# Shaping a nanobody against a DUF4124 protein

The target is a DUF4124 domain-containing protein from Comamonas kerstersii, possibly just one domain of it, and the binder is a 112-residue nanobody. All structures and binding effects here are computed predictions, not measurements.

Target sequence: MQAAPETSAPDQDKAREAAQRKAEEDERKKHEARQAEVRRSNCQRARAMQASLQSGALHAYVNEKGERGLMTDAQRQAELQRTQAAIKDNCR

Starting nanobody: EVQLVESGGGLVQAGGSLRLSCVASGITFGLLGMAWYRQPPGNERDWVATIFLLTINYADSVKGRFTVSRDNAKNTLYLQMNSLEPEDTATYYCWDVISDIWGQGTLVTVSS

The two are predicted to dock like this:
């Protein structure tokens, strides 16, 4: 069945439908704002991480098992690549 | 000087939830590498989760129940703990990987 337009309804029905459309639009805008804030936060973190990795000042690392150690050159390069990708994805 | 202060601990029944906070001060660039550890009564400190740069890792015992997040504007690290079990009873510590500074801990007690 094709979506038929609403039949001629009382003013109360038109007001109800307008309120429903407004509520749906507001929820969509709220979702979009949350997503934009996440991207901004990710961008800030990624730029700070890149600076720390490039300066060479960051020496400590924690592996995927929670073990502390010194960051190896391989770990540093892998994190730089992830950081560069995150900047590309989040810092528009 | 970096200082870390944990909060949010308390008494909760099994199955419940708590959110811990770790507020950092003296950090210049935000929270680049942080971890949560816990020390059960009478036991060694155990790793719980790490957020390092862009990577988050969890101990197997907490995967799916605990979530780490951070808010750089507030210099705060969070640990959301859901579906708590009595074995989660411990003092929880945050740790800053870069400065190698620990907080004082916040006690979580999970009753059956």
């Amino acid at each position: 069945m094709q979506a038929a337009p609403e039949t001629s309804a009382p003013d109360q029905d038109k007001a109800r439908e307008a309120a429903q459309r407004k509520a749906e639009e507001d929820e969509r805008k709220k979702h979009e704002a949350r997503q934009a804030e996440v991207r901004r936060s990710n961008c800030q973190r990624a730029r700070a991480m890149q600076a720390s990795l490039q300066s060479g000042a960051l020496h400590a690392y924690v592996n995927e098992k929670g073990e502390r150690g010194l960051m190896t050159d391989a770990q540093r390069q892998a994190e730089l690549q992830r950081t560069q990708a995150a900047i590309k994805d989040n810092c528009r | 000087e970096v200082q870390l202060v944990e909060s949010g601990g308390g008494l909760v029944q099994a199955g419940g939830s708590l959110r811990l906070s770790c507020v950092a001060s003296g950090i210049t660039f935000g929270l680049l590498g942080m971890a949560w550890y816990r020390q059960p009564p009478g036991n060694e400190r155990d790793w719980v989760a790490t957020i390092f740069l862009l990577t988050i890792n969890y101990a197997d015992s907490v995967k799916g129940r605990f979530t780490v997040s951070r808010d750089n504007a507030k210099n705060t690290l969070y640990l959301q703990m859901n579906s708590l079990e009595p074995e989660d009873t411990a003092t929880y510590y945050c740790w800053d990987v870069i400065s190698d500074i620990w907080g004082q801990g916040t006690l979580v007690t999970v009753s059956s």

Numbering runs sequentially along each chain, without an antibody scheme. The nanobody starts out lying across a helical surface and a neighboring stretch of strand and loop. On the helical side, its L32 in CDR1 and L53 in CDR2 rest against the target's M49. Its F52, also in CDR2, meets the target's L58, Y61 and M71. From CDR3, W95 lies against the target's V62 and R68, and D100 forms a salt bridge with that arginine. The framework takes part too: the nanobody's Y37 hydrogen-bonds to the backbone of the target's G66.

Each step makes one or more mutations in the reference, the best nanobody so far, and is judged against it.

## CDR2 between the target's strand and helices

What does T50I/F52M do? In CDR2, T50 only grazes the target's V62, while F52 lies against the target's L58, Y61 and M71. Predicted binding is reduced, and the starting design remains the reference. The variant has no reliable placement on the target. Methionine may be a poor substitute for a flat, rigid ring, although the two mutations cannot be judged separately.

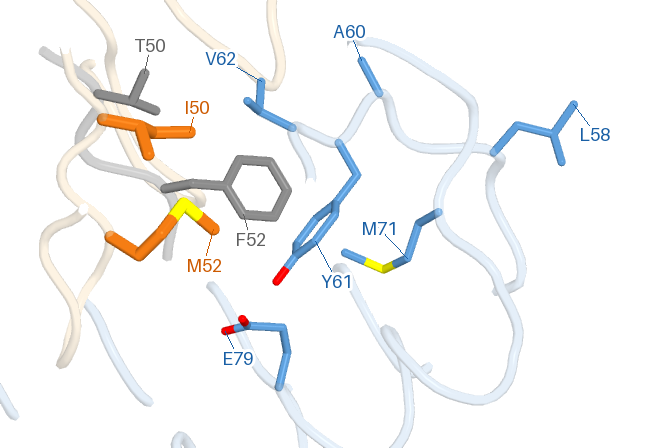
The site of T50I/F52M near the target's L58, Y61, V62 and M71, with old side chains in gray, new ones in orange and target residues in blue. These views use one predicted model apiece and draw its polar contacts as dashes; a bond that most other predictions lack is treated as absent in the text.

How does L54F fare on its own? This CDR2 leucine makes only light contact with A86 on a target helix. The mutation is expected to enhance affinity, and the variant becomes the reference. The new ring reaches both N42 and A86 of the target, though the nanobody's N57 loses touch with the target's E64. The larger side chain probably fills space that leucine leaves open.

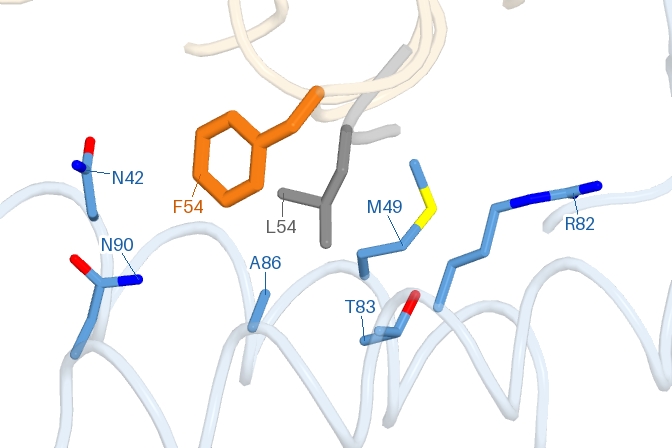
L54F beside the target's N42, T83 and A86.

What follows from F52H/F54L? Here F52 touches the target's L58 and Y61, and F54 the target's N42 and A86. The pair is predicted to diminish binding sharply, and no dependable complex emerges. Returning to leucine presumably gives back the last gain, while histidine brings a smaller, more polar ring to a largely nonpolar patch.

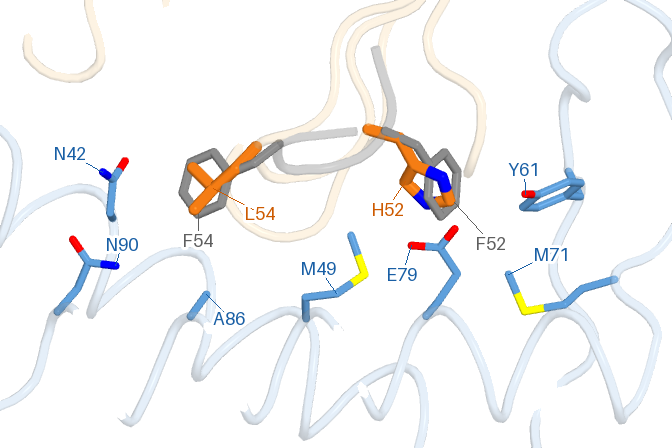
F52H/F54L with the target's N42, Y61, M71 and A86.

And T50N/F52H/W95E? T50 brushes the target's V62, F52 meets the target's L58 and Y61, and W95 in CDR3 covers the target's V62 and R68. This variant is inferior by the score and is set aside, its position on the target uncertain. Glutamate could in principle pair with the arginine, but trading two large hydrophobic rings for polar groups likely costs more than such a pair could return.

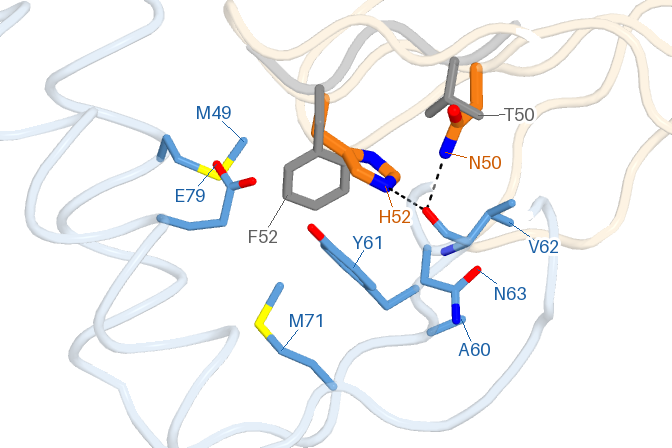
T50N and F52H near the target's Y61, V62 and M71.

## CDR1 and the positions around it

What happens with L32F/F54Y? L32 in CDR1 leans on the target's M49, and F54 sits against the target's N42 and A86. Predicted binding is greatly reduced, so the reference stands. With no trustworthy pose to inspect, the cause is unclear. The tyrosine hydroxyl may lack room or a partner, or the new ring at position 32 may fit badly.

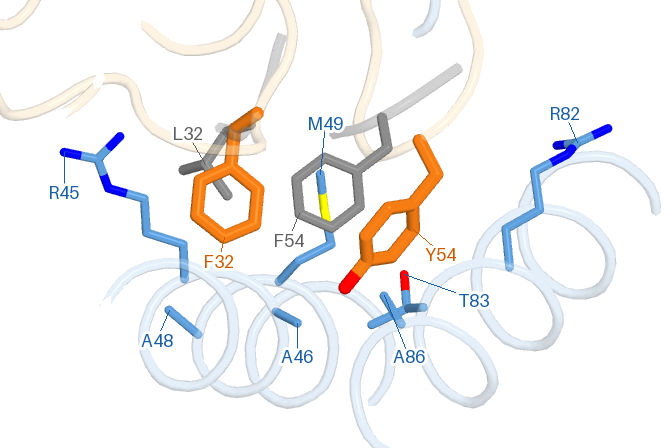
L32F/F54Y, laid onto the earlier design's pose, with the target's R45, M49 and A86.

What about G33N, at a CDR1 glycine that has no steady contact with the target? The mutation is expected to reduce affinity and is not kept at this step. The asparagine only skims the target's L58 and A60. A polar amide brought to an interface without a hydrogen-bond partner may lose its water and get little in exchange.

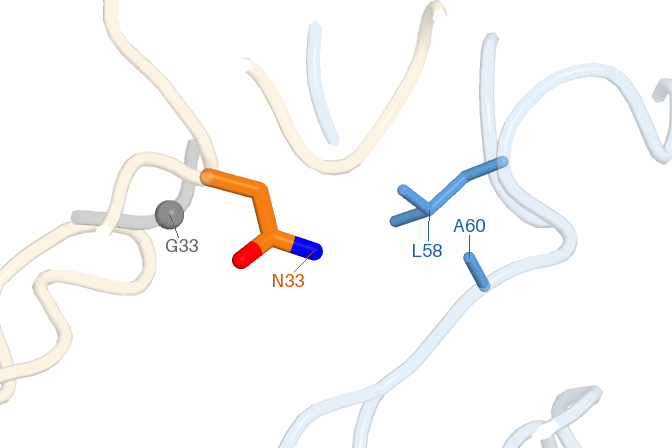
G33N next to the target's L58 and A60.

How does the interface respond to T50L/F54W? T50 is still in faint contact with the target's V62, and F54 lies between the target's N42 and A86. The variant is far inferior by the score and is dropped. It cannot be placed with confidence. Tryptophan may be too bulky for the space phenylalanine occupies, but the leucine could share the blame.

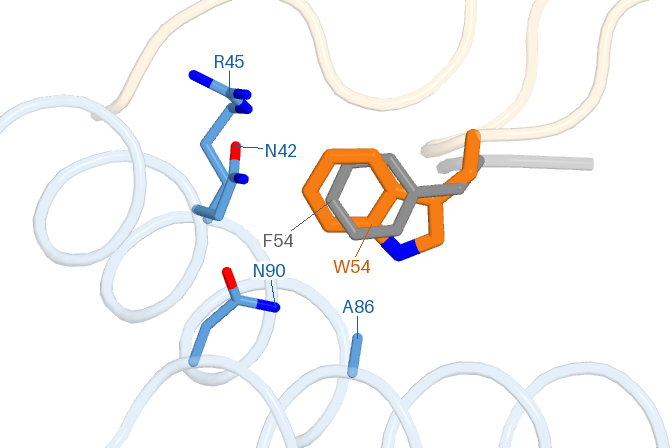
F54W among the target's N42, R45, A86 and N90.

Where does L32Y/G33N/W95F lead? L32 touches the target's M49, G33 has no regular partner, and W95 spans the target's V62 and R68. The combination is predicted to boost binding, and all three mutations enter the reference. Y32 keeps the methionine contact, F95 keeps the arginine contact, and N33 now hydrogen-bonds to the backbone of the target's A60.

Elsewhere, the nanobody's T55 gains a hydrogen bond to the target's E79, and its R70 is no longer close to the like charge of the target's R45, although its N72 loses a hydrogen bond to that arginine. Since G33N alone was unfavorable, its companions may let the nanobody settle where the amide finds a partner. No single mutation can take the credit.

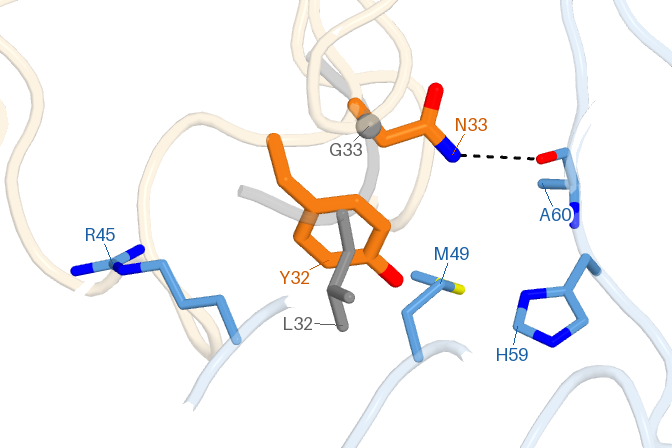
L32Y and G33N with the target's R45, M49, H59 and A60.

What comes of G30Y/F54E/V97D? G30 in CDR1 hardly reaches the target's R45, and F54 contacts the target's N42, A46 and A86. V97 in CDR3 lies along the target's A60, Y61, V62 and R68, with a backbone hydrogen bond to the last. The set is expected to reduce affinity severely and is discarded. No convincing pose remains, plausibly because two hydrophobic contact residues become charges that are costly to bury.

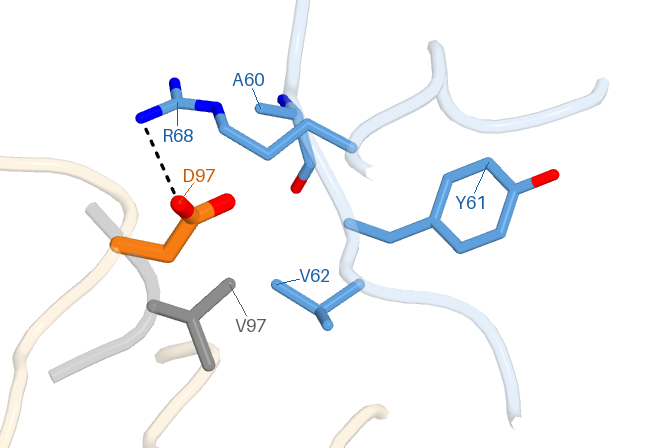
V97D beside the target's A60, Y61, V62 and R68.

And if the mutations are G30Y/N33I/F95Q? G30 grazes the target's R45, N33 bonds to the target's A60 backbone, and F95 rests on the target's R68. Predicted binding is much reduced, leaving the reference as it is. The modelled arrangement is unreliable, but the chemistry suggests reasons. Isoleucine's side chain cannot hydrogen-bond, glutamine offers arginine no aromatic face, and tyrosine may crowd the glycine's position.

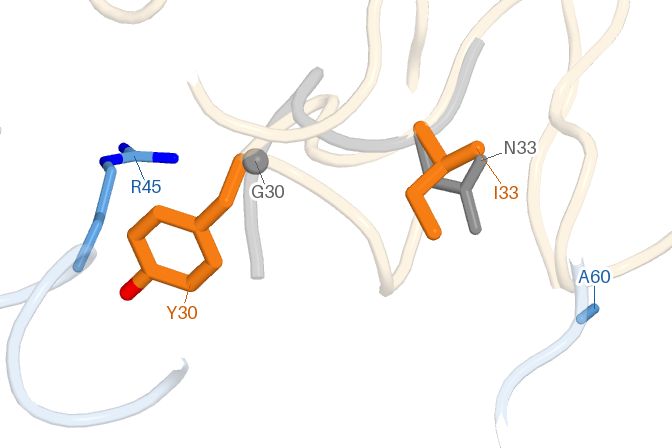
G30Y and N33I, overlaid on the earlier design's pose, near the target's R45 and A60.

## CDR2 and CDR3 around the target's R68 and E79

What is the effect of I56E/I98G? I56 in CDR2 makes no lasting target contact, and I98 in CDR3 hydrogen-bonds through its backbone to the target's R68. The variant is superior by the score and takes over as the reference. The new residues hardly explain why, since E56 has no steady partner and G98 only brushes the target's A60.

The nanobody's D100, however, regains its salt bridge with the target's R68, which had lapsed, and its W47 picks up the target's V62. Hydrogen bonds from the nanobody's Y37 and V97 are lost. Glycine may let CDR3 adjust, though the glutamate's share is unknown.

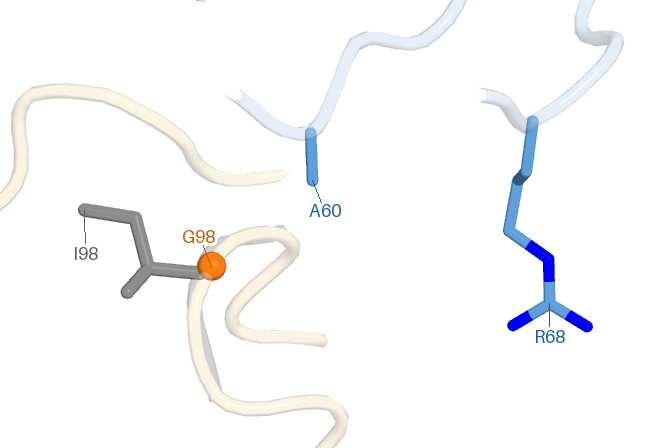
I98G with the target's A60 and R68.

What do two aromatic rings, T50F/N57Y, bring to CDR2? By now T50 rests against the target's V62, and N57 against the target's E64. Predicted binding is improved, and both mutations are carried forward. F50 covers the target's Y61 as well as V62, while Y57 hydrogen-bonds to E79 and R82 on a target helix. The nanobody's Y37 recovers its bond to the target's G66, and its Y32 shifts from the target's M49 to R45. Broader nonpolar contact and a longer polar reach may both contribute.

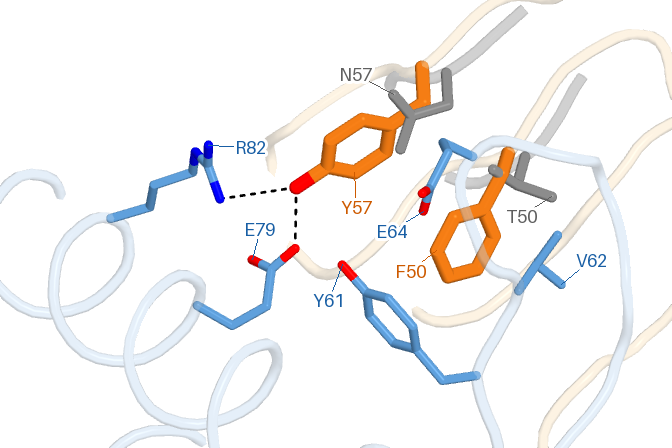
T50F/N57Y with the target's Y61, V62, E64, E79 and R82.

How does F50L/F95Y compare? F50 contacts the target's Y61 and V62, and F95 the target's R68. The pair is predicted to diminish binding and is not adopted. L50 touches the same two residues, and Y95 even adds a hydrogen bond to the arginine. Yet the nanobody's D100 loses its salt bridge to that arginine, and framework residue W102 loses contact with it too. The hydroxyl may draw the arginine from its other partners, and leucine may cover the strand less fully.

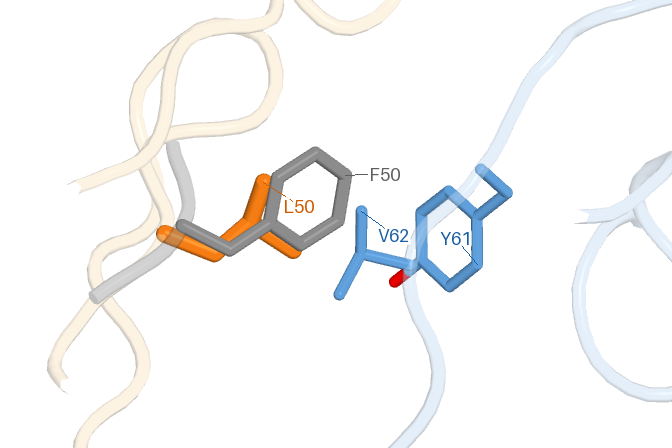
F50L against the target's Y61 and V62.

What about two leucines, F52L/Y57L? F52 now touches the target's M49, Y61, M71 and E79, while Y57 bonds to the target's E79 and R82. This step is expected to reduce affinity markedly, so the reference holds. L52 retains only the target's Y61 and E79, and L57 lies by the target's N63 and E64 instead. Losing both methionine contacts along with the tyrosine's hydrogen bonds probably accounts for much of the drop.

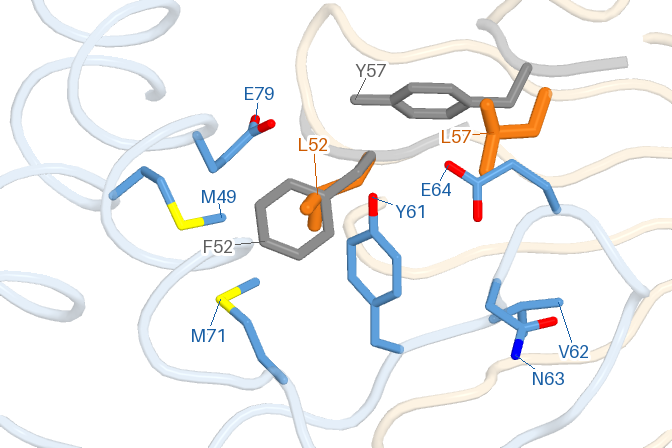
F52L/Y57L with the target's M49, Y61, E64, M71 and E79.

What does F52L/F95W give? F52 has the same partners as before, and F95 lies on the target's R68. The variant is far inferior by the score and is left behind, with no credible binding pose. Tryptophan served at position 95 in earlier designs, so suspicion falls on the leucine, though the larger ring may no longer suit the altered interface.

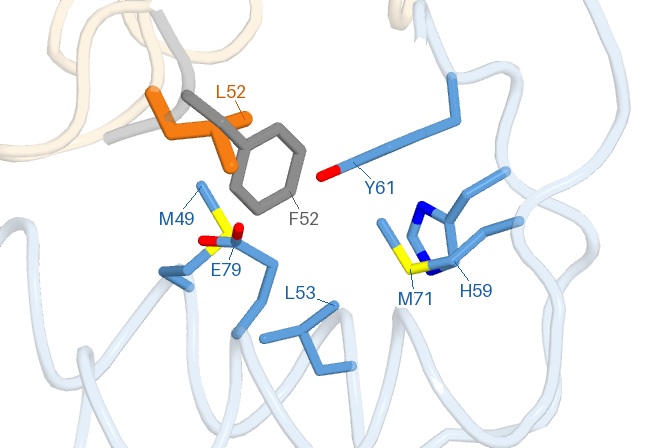
F52L among the target's M49, Y61, M71 and E79.

What does D100Q do to CDR3, where the aspartate forms a salt bridge with the target's R68? The mutation is predicted to diminish binding greatly and is not retained. The nanobody adopts a different pose, with Q100 just brushing the target's Q35 and V38. Because this mutation comes alone, it suggests that the charge pair helps hold the nanobody in place.

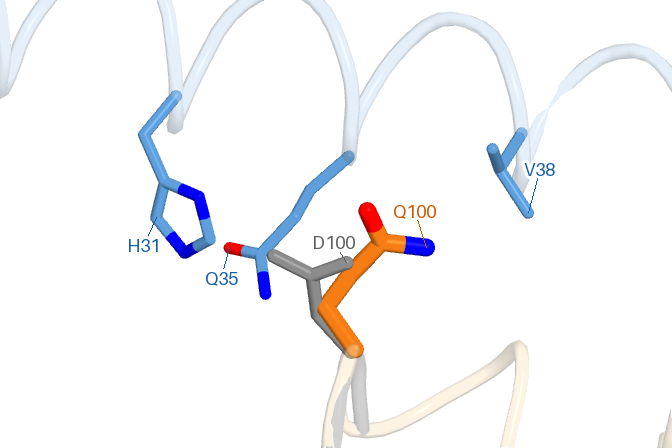
D100Q with the target's H31, Q35 and V38, the old binder laid onto the new pose.

## What this target favors

The best design carries L32Y/G33N/T50F/L54F/I56E/N57Y/W95F/I98G. Its predicted binding is greatly improved over the start, and its interface is modelled with confidence.

Final nanobody: EVQLVESGGGLVQAGGSLRLSCVASGITFGLYNMAWYRQPPGNERDWVAFIFLFTEYYADSVKGRFTVSRDNAKNTLYLQMNSLEPEDTATYYCFDVGSDIWGQGTLVTVSS

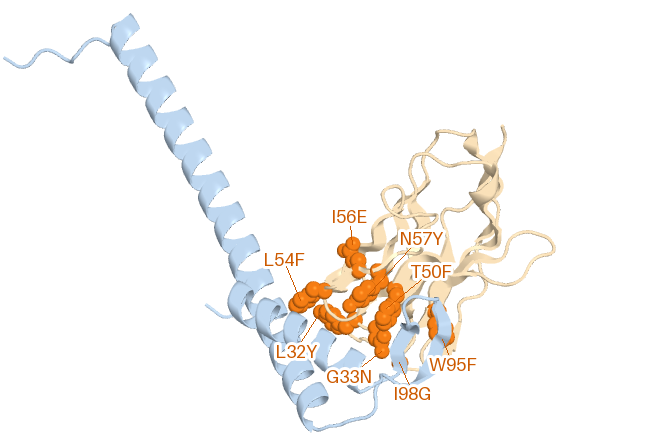
The whole final complex, with the target in pale blue, the nanobody in pale orange and side chains that differ from the start as orange spheres.

The predictions favor a hydrophobic, largely aromatic CDR2. The nanobody's F50 covers the target's Y61 and V62, its F52 reaches the target's M49, Y61 and M71, and its L53 and F54 lie on the target's helices. Phenylalanine at position 54 is the one gain shown in isolation. Every variant replacing F52 fares worse, though each also carries other mutations.

Around this core, the predictions favor polar groups with definite partners. The nanobody's Y57 bonds to the target's E79 and R82, and its N33 and Y37 bond to the target backbone, with N33 accepted only alongside Y32 and F95. The target's R68 is best served by a negative charge at nanobody position 100, with F95 and W102 alongside, while the nanobody's V97 supplies nonpolar contact to the strand nearby.

The computed results argue against neutralizing the nanobody's D100. More tentatively, since these mutations come in groups, they argue against smaller or polar residues at position 52, charges at 54 and 97, tyrosine at 30, and rings larger than phenylalanine at 54.